The target is 2,4-dihydroxyhept-2-ene-1,7-dioic acid aldolase from Vibrio.

Target sequence: MEKKTTIYSGHASKYLTVLCRHFARKVDAEWDEVSGNVVFPMGEVEMQVDPSRSALTIYCRADGEGKLNTVMAIIESHVHLFARREPIELVWEP

Starting antibody Fv, numbered sequentially along each chain: VH: EVQLVQSGAEVKKPGSSVKVSCKASGYTFSDLLISWVRQAPGQGLEWMGVILPEINRANYAQKFQGRVTITADESTSTAYMELSSLRSEDTAVYYCARLRLTNFTYLDYWGQGTLVTVSS VL: NFMLTQPHSVSESPGKTVTISCTRSSGSISSYYVQWYQQRPGSAPTTVIYENSKRASGVPDRFSGSIDSSSNSASLTISGLKTEDEADYYCQSLVVELRRTVFGGGTKLTVL

Computed backbone of the complex, before any changes:
């Protein structure tokens, strides 16, 4: 199962970096300036930045609805916490 | 040997504020979220909010938005919860608890609790 | 916006089996993981079950958790009841869009 969300921000690459760096202290994570992958016990997250659109796309994948929703909750809470003074509301798509 | 040690009991007047501390040890403080949960006498558990100490940013339960401030000090490995405009119904035991990173869904270590009594 | 409803109290004799229910008022119980916490009198809560059915470290295998989509509920089952199991038990679930945790009202287990 997979869902995705897209963040449009001039800080897109910064959000990828801070999220991946944060999770790398605890779980397997790899990233560069435009891509990232994080492996949680219940699922996995792929991140892609398109600099030309100022867009960060976040894909969450898991085997089952409960696991997928947990991965999405982790991402949503952390995006909200890291987005200082920038109001970001995530819209999740199939 | 993870520990969360909270400040002592407090007695407060209605309309005042209280600030409860939660000192963490046995792990890297900045790594994991800290939640605050309260329990009124004879009542159940009520979630108040959560903080990521690394960036000193918190999310709050809507019920407490505007009255609660949750902060963290990395240099002392201490989280704080401040509740303002106290009322008698704020009398409760206040807990801090650590959110387990690998699951993010449960609170694996709890502080001992801090009784706050609001009385006229 | 949803509630988790638990029975106020349950009681059973040592050696028997008890089941504590946790019913979700709206939305699906299977959408988010359910946790169970035990709170003995005068103590902070401790985790017994996480991710619907996984036992926390040190929890005996006589504690089990499950969910049932047809009744929209979670259950904590304790077999071989011991007097030390006498405690309050809380279920808990997460809401993504509100970034918050919801606790059930709690169930007092008496072992007689």
């Amino acid at each position: 199962m997979e869902k995705k969300t897209t963040i449009y921000s001039g800080h897109a690459s910064k959000y990828l970096t801070v999220l991946c760096r944060h999770f790398a202290r605890k779980v397997d994570a790899e990233w560069d300036e435009v891509s990232g992958n994080v492996v949680f016990p219940m699922g996995e997250v792929e991140m892609q930045v398109d600099p030309s659109r100022s867009a960060l796309t976040i894909y969450c994948r898991a085997d089952g609805e409960g696991k997928l929703n947990t991965v999405m909750a982790i991402i949503e809470s952390h995006v909200h916490l890291f987005a200082r003074r920038e109001p970001i509301e995530l819209v999740w798509e199939p | 040997e993870v520990q969360l040690v909270q400040s002592g009991a407090e007695v407060k007047k209605p309309g005042s504020s209280v600030k409860v501390s939660c000192k963490a040890s046995g792990y890297t403080f900045s790594d994991l979220l800290i939640s605050w949960v309260r329990q009124a006498p004879g009542q159940g558990l009520e979630w108040m909010g959560v903080i990521l100490p690394e960036i000193n940013r918190a999310n709050y339960a809507q019920k407490f938005q505007g009255r609660v401030t949750i902060t963290a000090d990395e240099s002392t490995s201490t989280a704080y919860m401040e509740l303002s405009s106290l009322r008698s119904e704020d009398t409760a035991v206040y807990y801090c608890a650590r959110l387990r990173l690998t699951n993010f869904t449960y609170l694996d270590y709890w502080g001992q609790g801090t009784l706050v009594t609001v009385s006229s | 916006n949803f509630m988790l409803t638990q029975p106020h109290s349950v009681s059973e004799s040592p050696g028997k089996t008890v089941t504590i229910s946790c019913t979700r008022s709206s939305g699906s119980i299977s959408s988010y993981y359910v946790q169970w916490y035990q709170q003995r009198p005068g103590s902070a809560p401790t985790t017994v079950i996480y991710e619907n059915s996984k036992r926390a470290s040190g929890v005996p295998d006589r504690f089990s958790g499950s969910i049932d989509s047809s009744s929209n509920s979670a259950s904590l089952t304790i077999s071989g009841l011991k007097t030390e199991d006498e405690a309050d038990y809380y279920c808990q679930s997460l809401v993504v869009e509100l970034r918050r945790t919801v606790f059930g009202g709690g169930t007092k287990l008496t072992v007689l």

All structures and effects described here are predicted by a model, and none has been tested in an experiment.

## Variant 1

Light-chain Leu98, in CDR-L3, makes no steady contact with the target. What does Leu98Gly do?

Computed binding is essentially unchanged, and the starting design remains the parent, the best design so far. Glycine makes no steady contact either, which suggests that the leucine side chain contributes little.

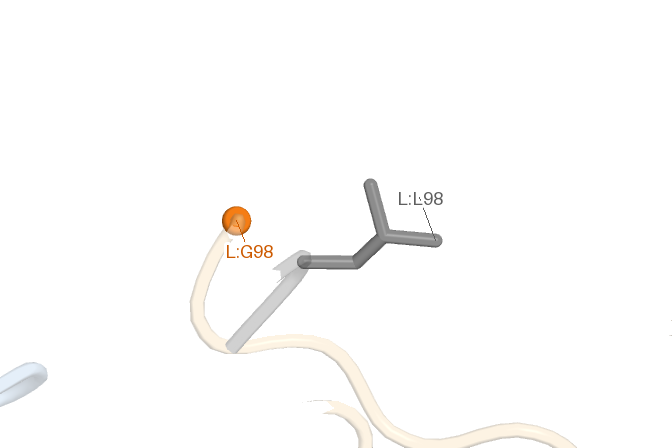
Light-chain Leu98Gly, with the old side chain gray and the new residue orange; target residues, blue in close-ups, are too distant to appear here. In every panel, a dashed line is a polar contact in that particular model; the text follows the consensus of the predictions, so the two can differ.

## Variant 2

In CDR-L1, light-chain Tyr32 rests on target Asn69, and Tyr33 on target Gly66, Lys67 and Thr70. How does light-chain Tyr32Asn/Tyr33Phe/Leu98Gly fare?

It is predicted to improve binding and becomes the parent. Asn32 only grazes Asn69, Phe33 keeps Gly66 and Lys67, and light-chain Val96 gains contacts with target Asn69 and Met72. Smaller side chains may let the light chain settle differently on this helix. Leu98Gly alone is neutral, but no single mutation can be credited with the gain.

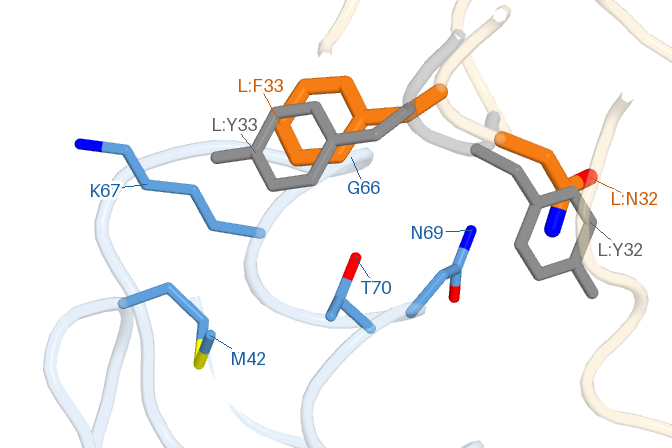
Light-chain Tyr32Asn/Tyr33Phe with target Met42, Gly66, Lys67, Asn69 and Thr70.

## Variant 3

Heavy-chain Leu52, in CDR-H2, lies against target His22, Leu81 and Phe82. What follows from Leu52Thr?

Computed binding drops sharply, so the parent stays. The model can no longer place the antibody reliably, leaving the new contacts unknown. Threonine is probably too short and polar to cover this largely hydrophobic patch.

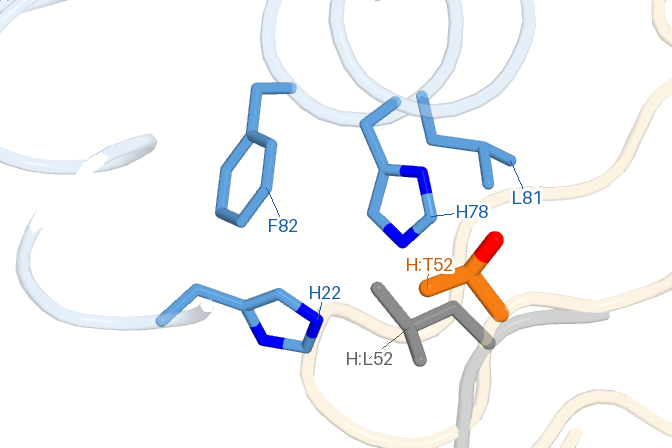
Heavy-chain Leu52Thr, laid onto the parent's pose, with target His22, His78, Leu81 and Phe82.

## Variant 4

The ring of light-chain Phe33 covers target Gly66 and Lys67. What is the effect of Phe33Ser?

The calculation strongly disfavors it, and Phe33 is kept. No dependable bound arrangement emerges. A glycine leaves the helix surface open to a broad, flat partner, a role that a small, polar serine presumably cannot fill.

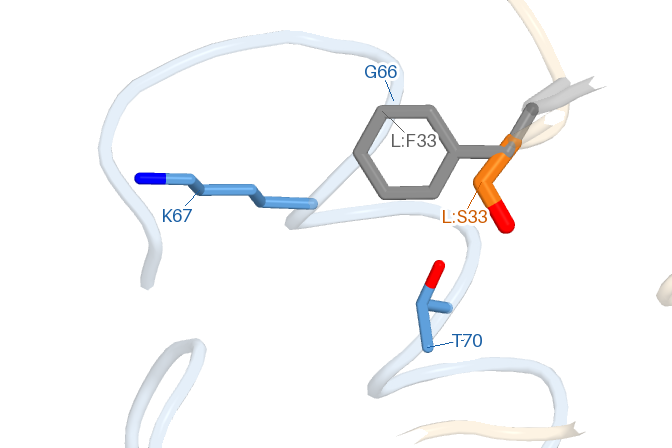
Light-chain Phe33Ser with target Gly66, Lys67 and Thr70.

## Variant 5

Heavy-chain Asp31, in CDR-H1, forms a salt bridge with target Arg25 and touches target Lys26. What happens when Asp31Lys reverses its charge?

The predicted effect is neutral, and the parent is retained. Lysine loses the salt bridge but lies along Arg25 and makes a backbone hydrogen bond with Lys26. These contacts may compensate, or the charge pair may be worth little to begin with.

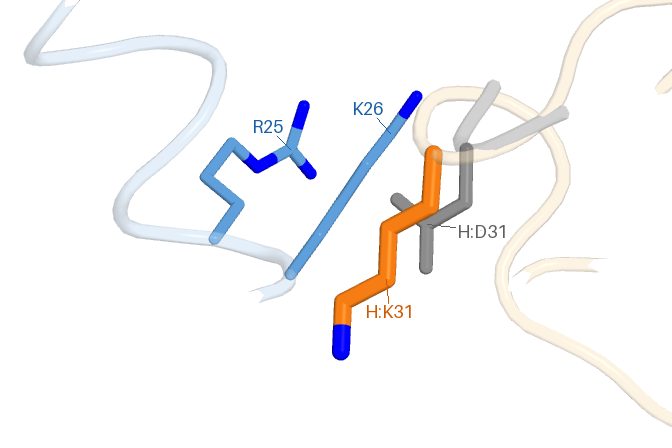
Heavy-chain Asp31Lys with target Arg25 and Lys26.

## Variant 6

Light-chain Arg99, in CDR-L3, contacts target Glu76, Ser77 and His80, forming a salt bridge with the glutamate. How does Arg99Met compare?

It is predicted to impair binding and is set aside. Methionine touches target Ala73 and Ser77, while light-chain Leu94 loses Ala73 and light-chain Val96 loses Glu76. A plausible reading is that methionine keeps bulk against the helix and unsettles its neighbors, with no salt bridge to offset the cost.

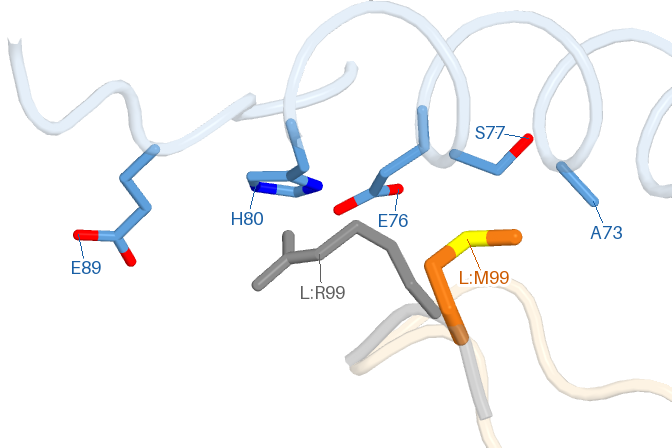
Light-chain Arg99Met with target Ala73, Glu76, Ser77 and His80.

## Variant 7

Heavy-chain Ile55, in CDR-H2, sits against target Leu81 and Phe82. Where does Ile55Asn lead?

Computed binding goes down, and isoleucine stays. Asparagine hydrogen-bonds to the backbone of Leu81, but heavy-chain Arg57 loses its own bond to that backbone, and the isoleucine's packing is gone. A polar contact seems a poor substitute for hydrophobic cover here.

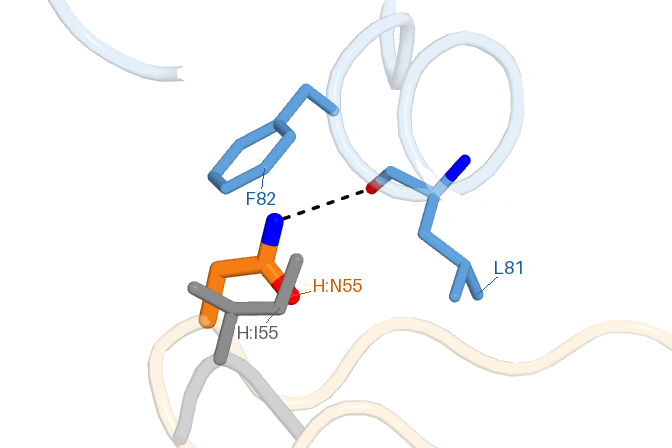
Heavy-chain Ile55Asn with target Leu81 and Phe82.

## Variant 8

Asparagine is close in shape to leucine. What does heavy-chain Leu52Asn do where the leucine meets target His22, Leu81 and Phe82?

The predicted effect is strongly negative, so the parent stands. As with threonine, the model finds no reliable placement for the antibody. Together the two variants suggest that this position needs a nonpolar surface, and that a similar outline is not enough.

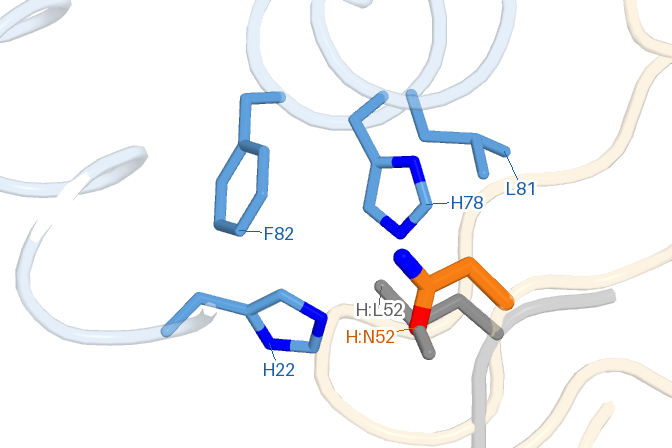
Heavy-chain Leu52Asn, superimposed on the parent's pose, with target His22, His78, Leu81 and Phe82.

## Variant 9

Light-chain Arg99 still pairs with target Glu76 and touches target Ser77 and His80. What comes of removing its side chain with Arg99Gly?

Computed binding goes up, and this variant becomes the parent. Gly99 only brushes the helix, but neighboring light-chain Gly98 gains a backbone hydrogen bond to Glu76. Glycine's small size and flexibility probably let the loop backbone approach the target, outweighing the lost salt bridge and some lost packing elsewhere.

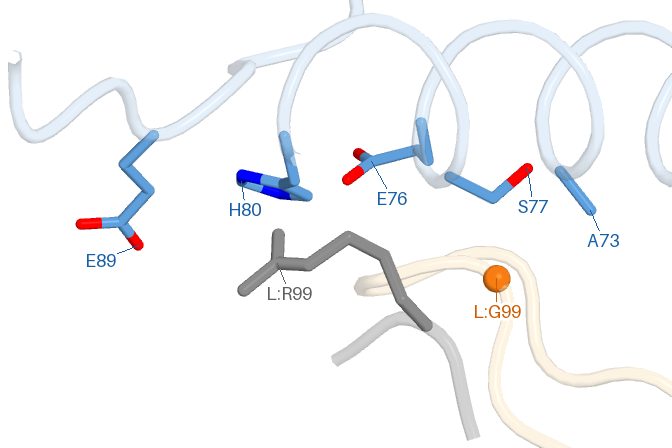
Light-chain Arg99Gly with target Ala73, Glu76, Ser77 and His80.

## Variant 10

Light-chain Leu94, in CDR-L3, touches only target Ala73. How does the design respond to Leu94Tyr?

The calculation favors the mutation, and it is carried forward. Tyrosine lies against target Asn69, Thr70 and Ala73 and hydrogen-bonds to Thr70 and the backbone of target Gly66. The likely advantage is a ring that covers more of the helix while delivering a hydroxyl to its polar groups.

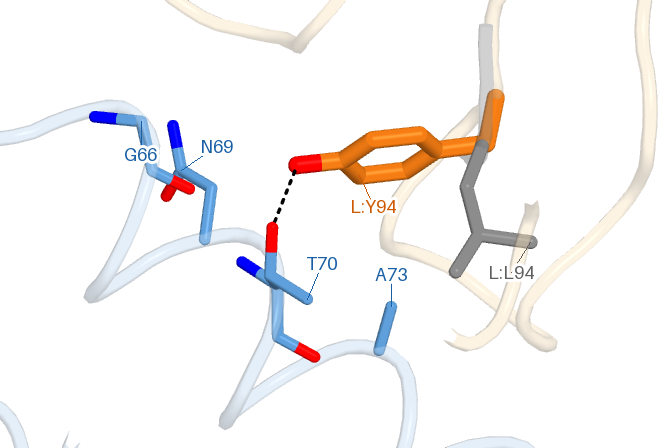
Light-chain Leu94Tyr with target Gly66, Asn69, Thr70 and Ala73.

## Variant 11

Heavy-chain Leu32, in CDR-H1, has no consistent partner on the target. What does Leu32Asp do?

The predicted effect is positive, giving a new parent. Asp32 only skims target Lys26. Elsewhere, heavy-chain Leu52 regains contact with target Leu81, and heavy-chain Asn59 hydrogen-bonds to the backbone of target Ser77. Attraction to the nearby lysine may help, but the aspartate's direct contacts do not explain the result.

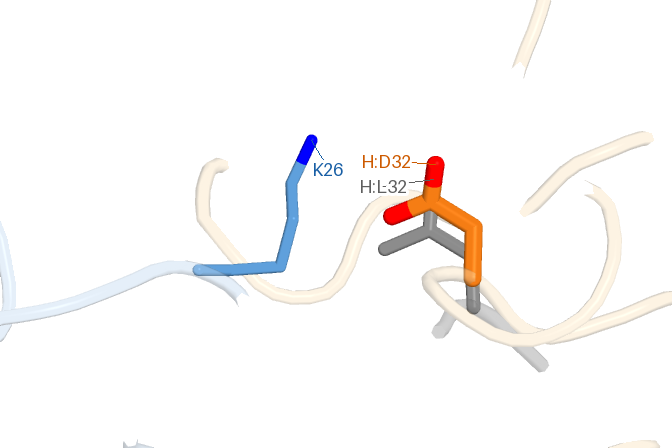
Heavy-chain Leu32Asp with target Lys26.

## Variant 12

Light-chain Phe33 rests on target Gly66 and Lys67. What happens with the larger ring of Phe33Trp?

Computed binding stays about level, and phenylalanine is kept. Tryptophan holds both contacts and adds target Thr70. Taken with the serine variant, this suggests that an aromatic face matters here, while extra area adds little.

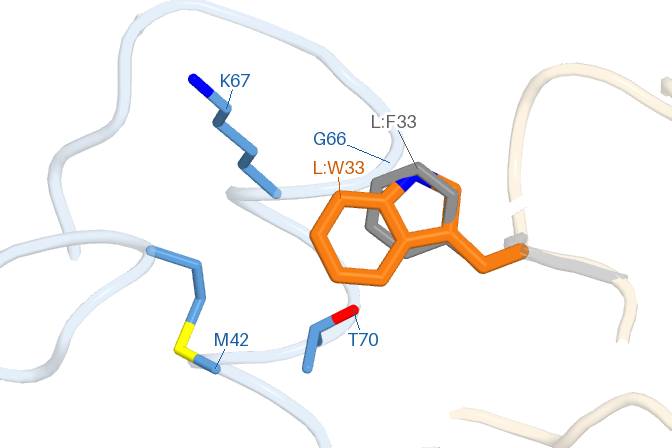
Light-chain Phe33Trp with target Met42, Gly66, Lys67 and Thr70.

## Variant 13

Heavy-chain Leu52 contacts target His22, Leu81 and Phe82, heavy-chain Arg57 contacts target Leu81 and Arg84, and heavy-chain Asn103 grazes target Met42. How does Leu52Ile/Arg57Ile/Asn103Gly fare?

The combination is disfavored by the calculation and is dropped. Ile52 touches target His78 and Leu81 but leaves His22 and Phe82, whereas Ile57 and Gly103 keep their predecessors' partners. Altered packing at position 52 is a reasonable suspect, though the three effects cannot be separated.

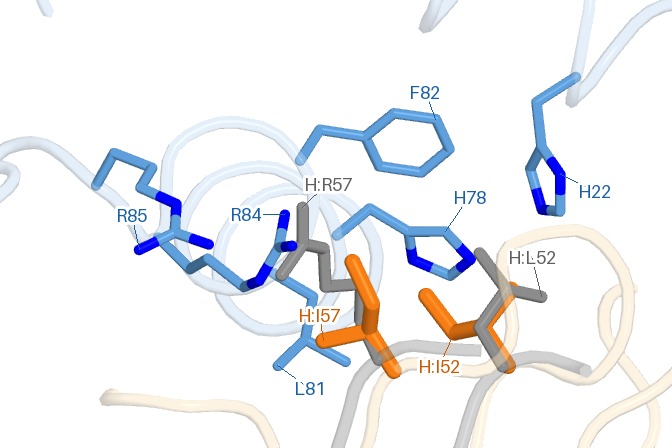
Heavy-chain Leu52Ile/Arg57Ile with target His22, His78, Leu81, Phe82 and Arg84.

## Variant 14

Light-chain Gly99 makes only glancing contact with target Ala73, Glu76 and Ser77. What is the effect of Gly99Met?

It is predicted to impair binding severely, so glycine stays. Methionine presses against Ser77, but the backbone hydrogen bond between light-chain Gly98 and Glu76 disappears, as does the bond from heavy-chain Asn59 to Ser77. This supports the idea that bulk here holds the loop away from the helix.

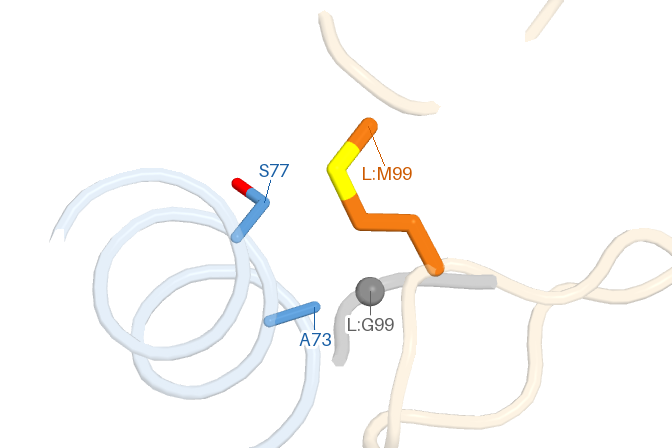
Light-chain Gly99Met with target Ala73 and Ser77.

## Variant 15

Heavy-chain Ser30, in CDR-H1, hydrogen-bonds to target Arg25. What follows from Ser30Gly?

The calculation shows no clear preference, and the parent is unchanged. Glycine merely brushes target His22 and Arg25, while salt bridges appear from heavy-chain Asp32 to target Lys26 and from heavy-chain Glu74 to Arg25. These may make up for the lost bond.

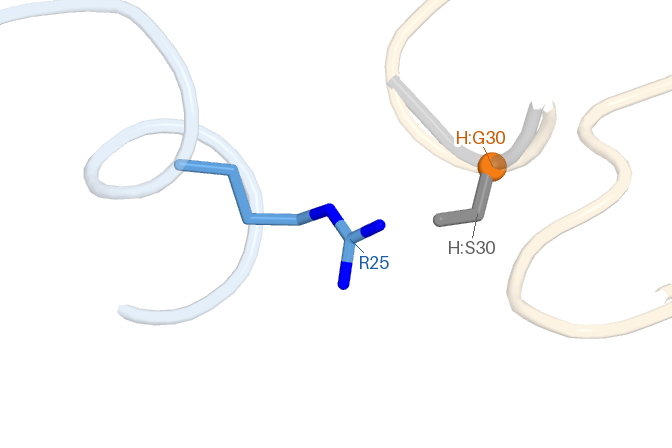
Heavy-chain Ser30Gly with target Arg25.

## Variant 16

Heavy-chain Arg57, in CDR-H2, lies along target Leu81 and Arg84. How does Arg57Trp compare?

Computed binding falls steeply, and arginine is retained. Tryptophan contacts target Ser77 and His80 instead. Heavy-chain Leu52 loses target His22 and Phe82, and heavy-chain Ile55 also loses Phe82. The rigid, bulky ring appears to displace the loop from its hydrophobic patch.

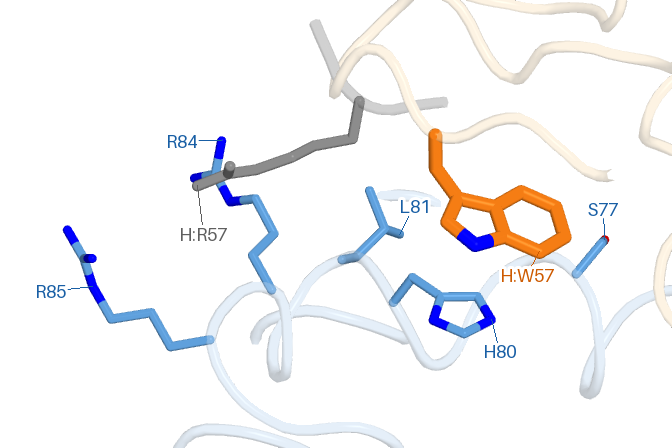
Heavy-chain Arg57Trp with target Ser77, His80, Leu81 and Arg84.

## Variant 17

Heavy-chain Phe104, in CDR-H3, sits against target Ala73, Ile74 and Ser77. What does Phe104Trp do?

Predicted binding is about the same, so the parent stays. Tryptophan keeps Ile74 and Ser77, loses Ala73 and reaches target Thr70 and His78. The site seems to accommodate either aromatic ring.

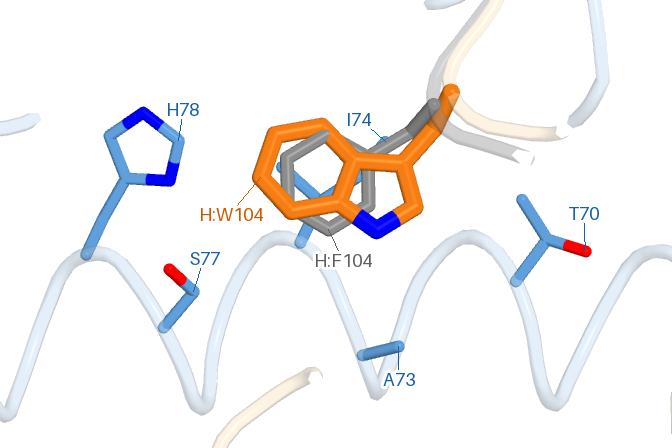
Heavy-chain Phe104Trp with target Thr70, Ala73, Ile74, Ser77 and His78.

## The resulting design

The best design overall is variant 11, which the calculation strongly favors over the start. It carries heavy-chain Leu32Asp and light-chain Tyr32Asn/Tyr33Phe/Leu94Tyr/Leu98Gly/Arg99Gly, and its interface is modelled with confidence.

Final sequence: VH: EVQLVQSGAEVKKPGSSVKVSCKASGYTFSDDLISWVRQAPGQGLEWMGVILPEINRANYAQKFQGRVTITADESTSTAYMELSSLRSEDTAVYYCARLRLTNFTYLDYWGQGTLVTVSS VL: NFMLTQPHSVSESPGKTVTISCTRSSGSISSNFVQWYQQRPGSAPTTVIYENSKRASGVPDRFSGSIDSSSNSASLTISGLKTEDEADYYCQSYVVEGGRTVFGGGTKLTVL

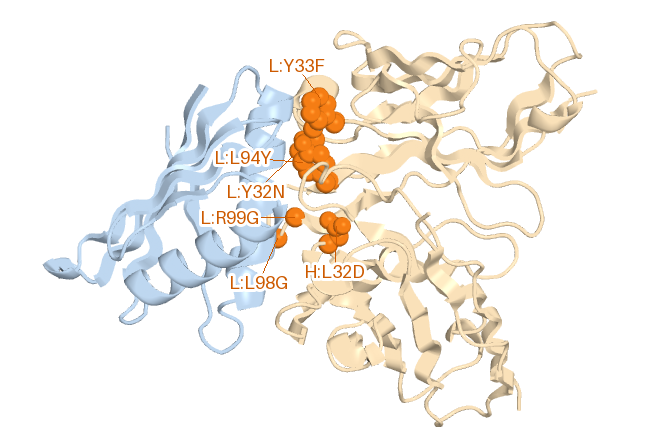
The whole final complex, with the target pale blue, the antibody pale orange and side chains that differ from the start as orange spheres.

## What this target wants from a binder

The predictions favor hydrophobic cover for the patch formed by target His22, Leu81 and Phe82, supplied by heavy-chain Leu52 and Ile55. They disfavor small polar residues at either position, and tryptophan in place of neighboring heavy-chain Arg57.

Along the target helix from Gly66 to Ser77, they favor aromatic faces. Light-chain position 33 accepts phenylalanine or tryptophan but not serine, and heavy-chain position 104 accepts either ring. At light-chain position 94, tyrosine is preferred to leucine and supplies both packing and hydrogen bonds. Near target Glu76, the preference is for glycine at light-chain position 99, apparently so that the loop backbone can make the contact. Arginine is less favored there, and methionine least of the three.

Around target Arg25 and Lys26, the predictions are more permissive. Aspartate is favored over leucine at heavy-chain position 32, but the side-chain bonds of heavy-chain Ser30 and Asp31 can each be given up at little computed cost. Overall, preserving hydrophobic packing and a close backbone fit appears to count for more than keeping any one salt bridge.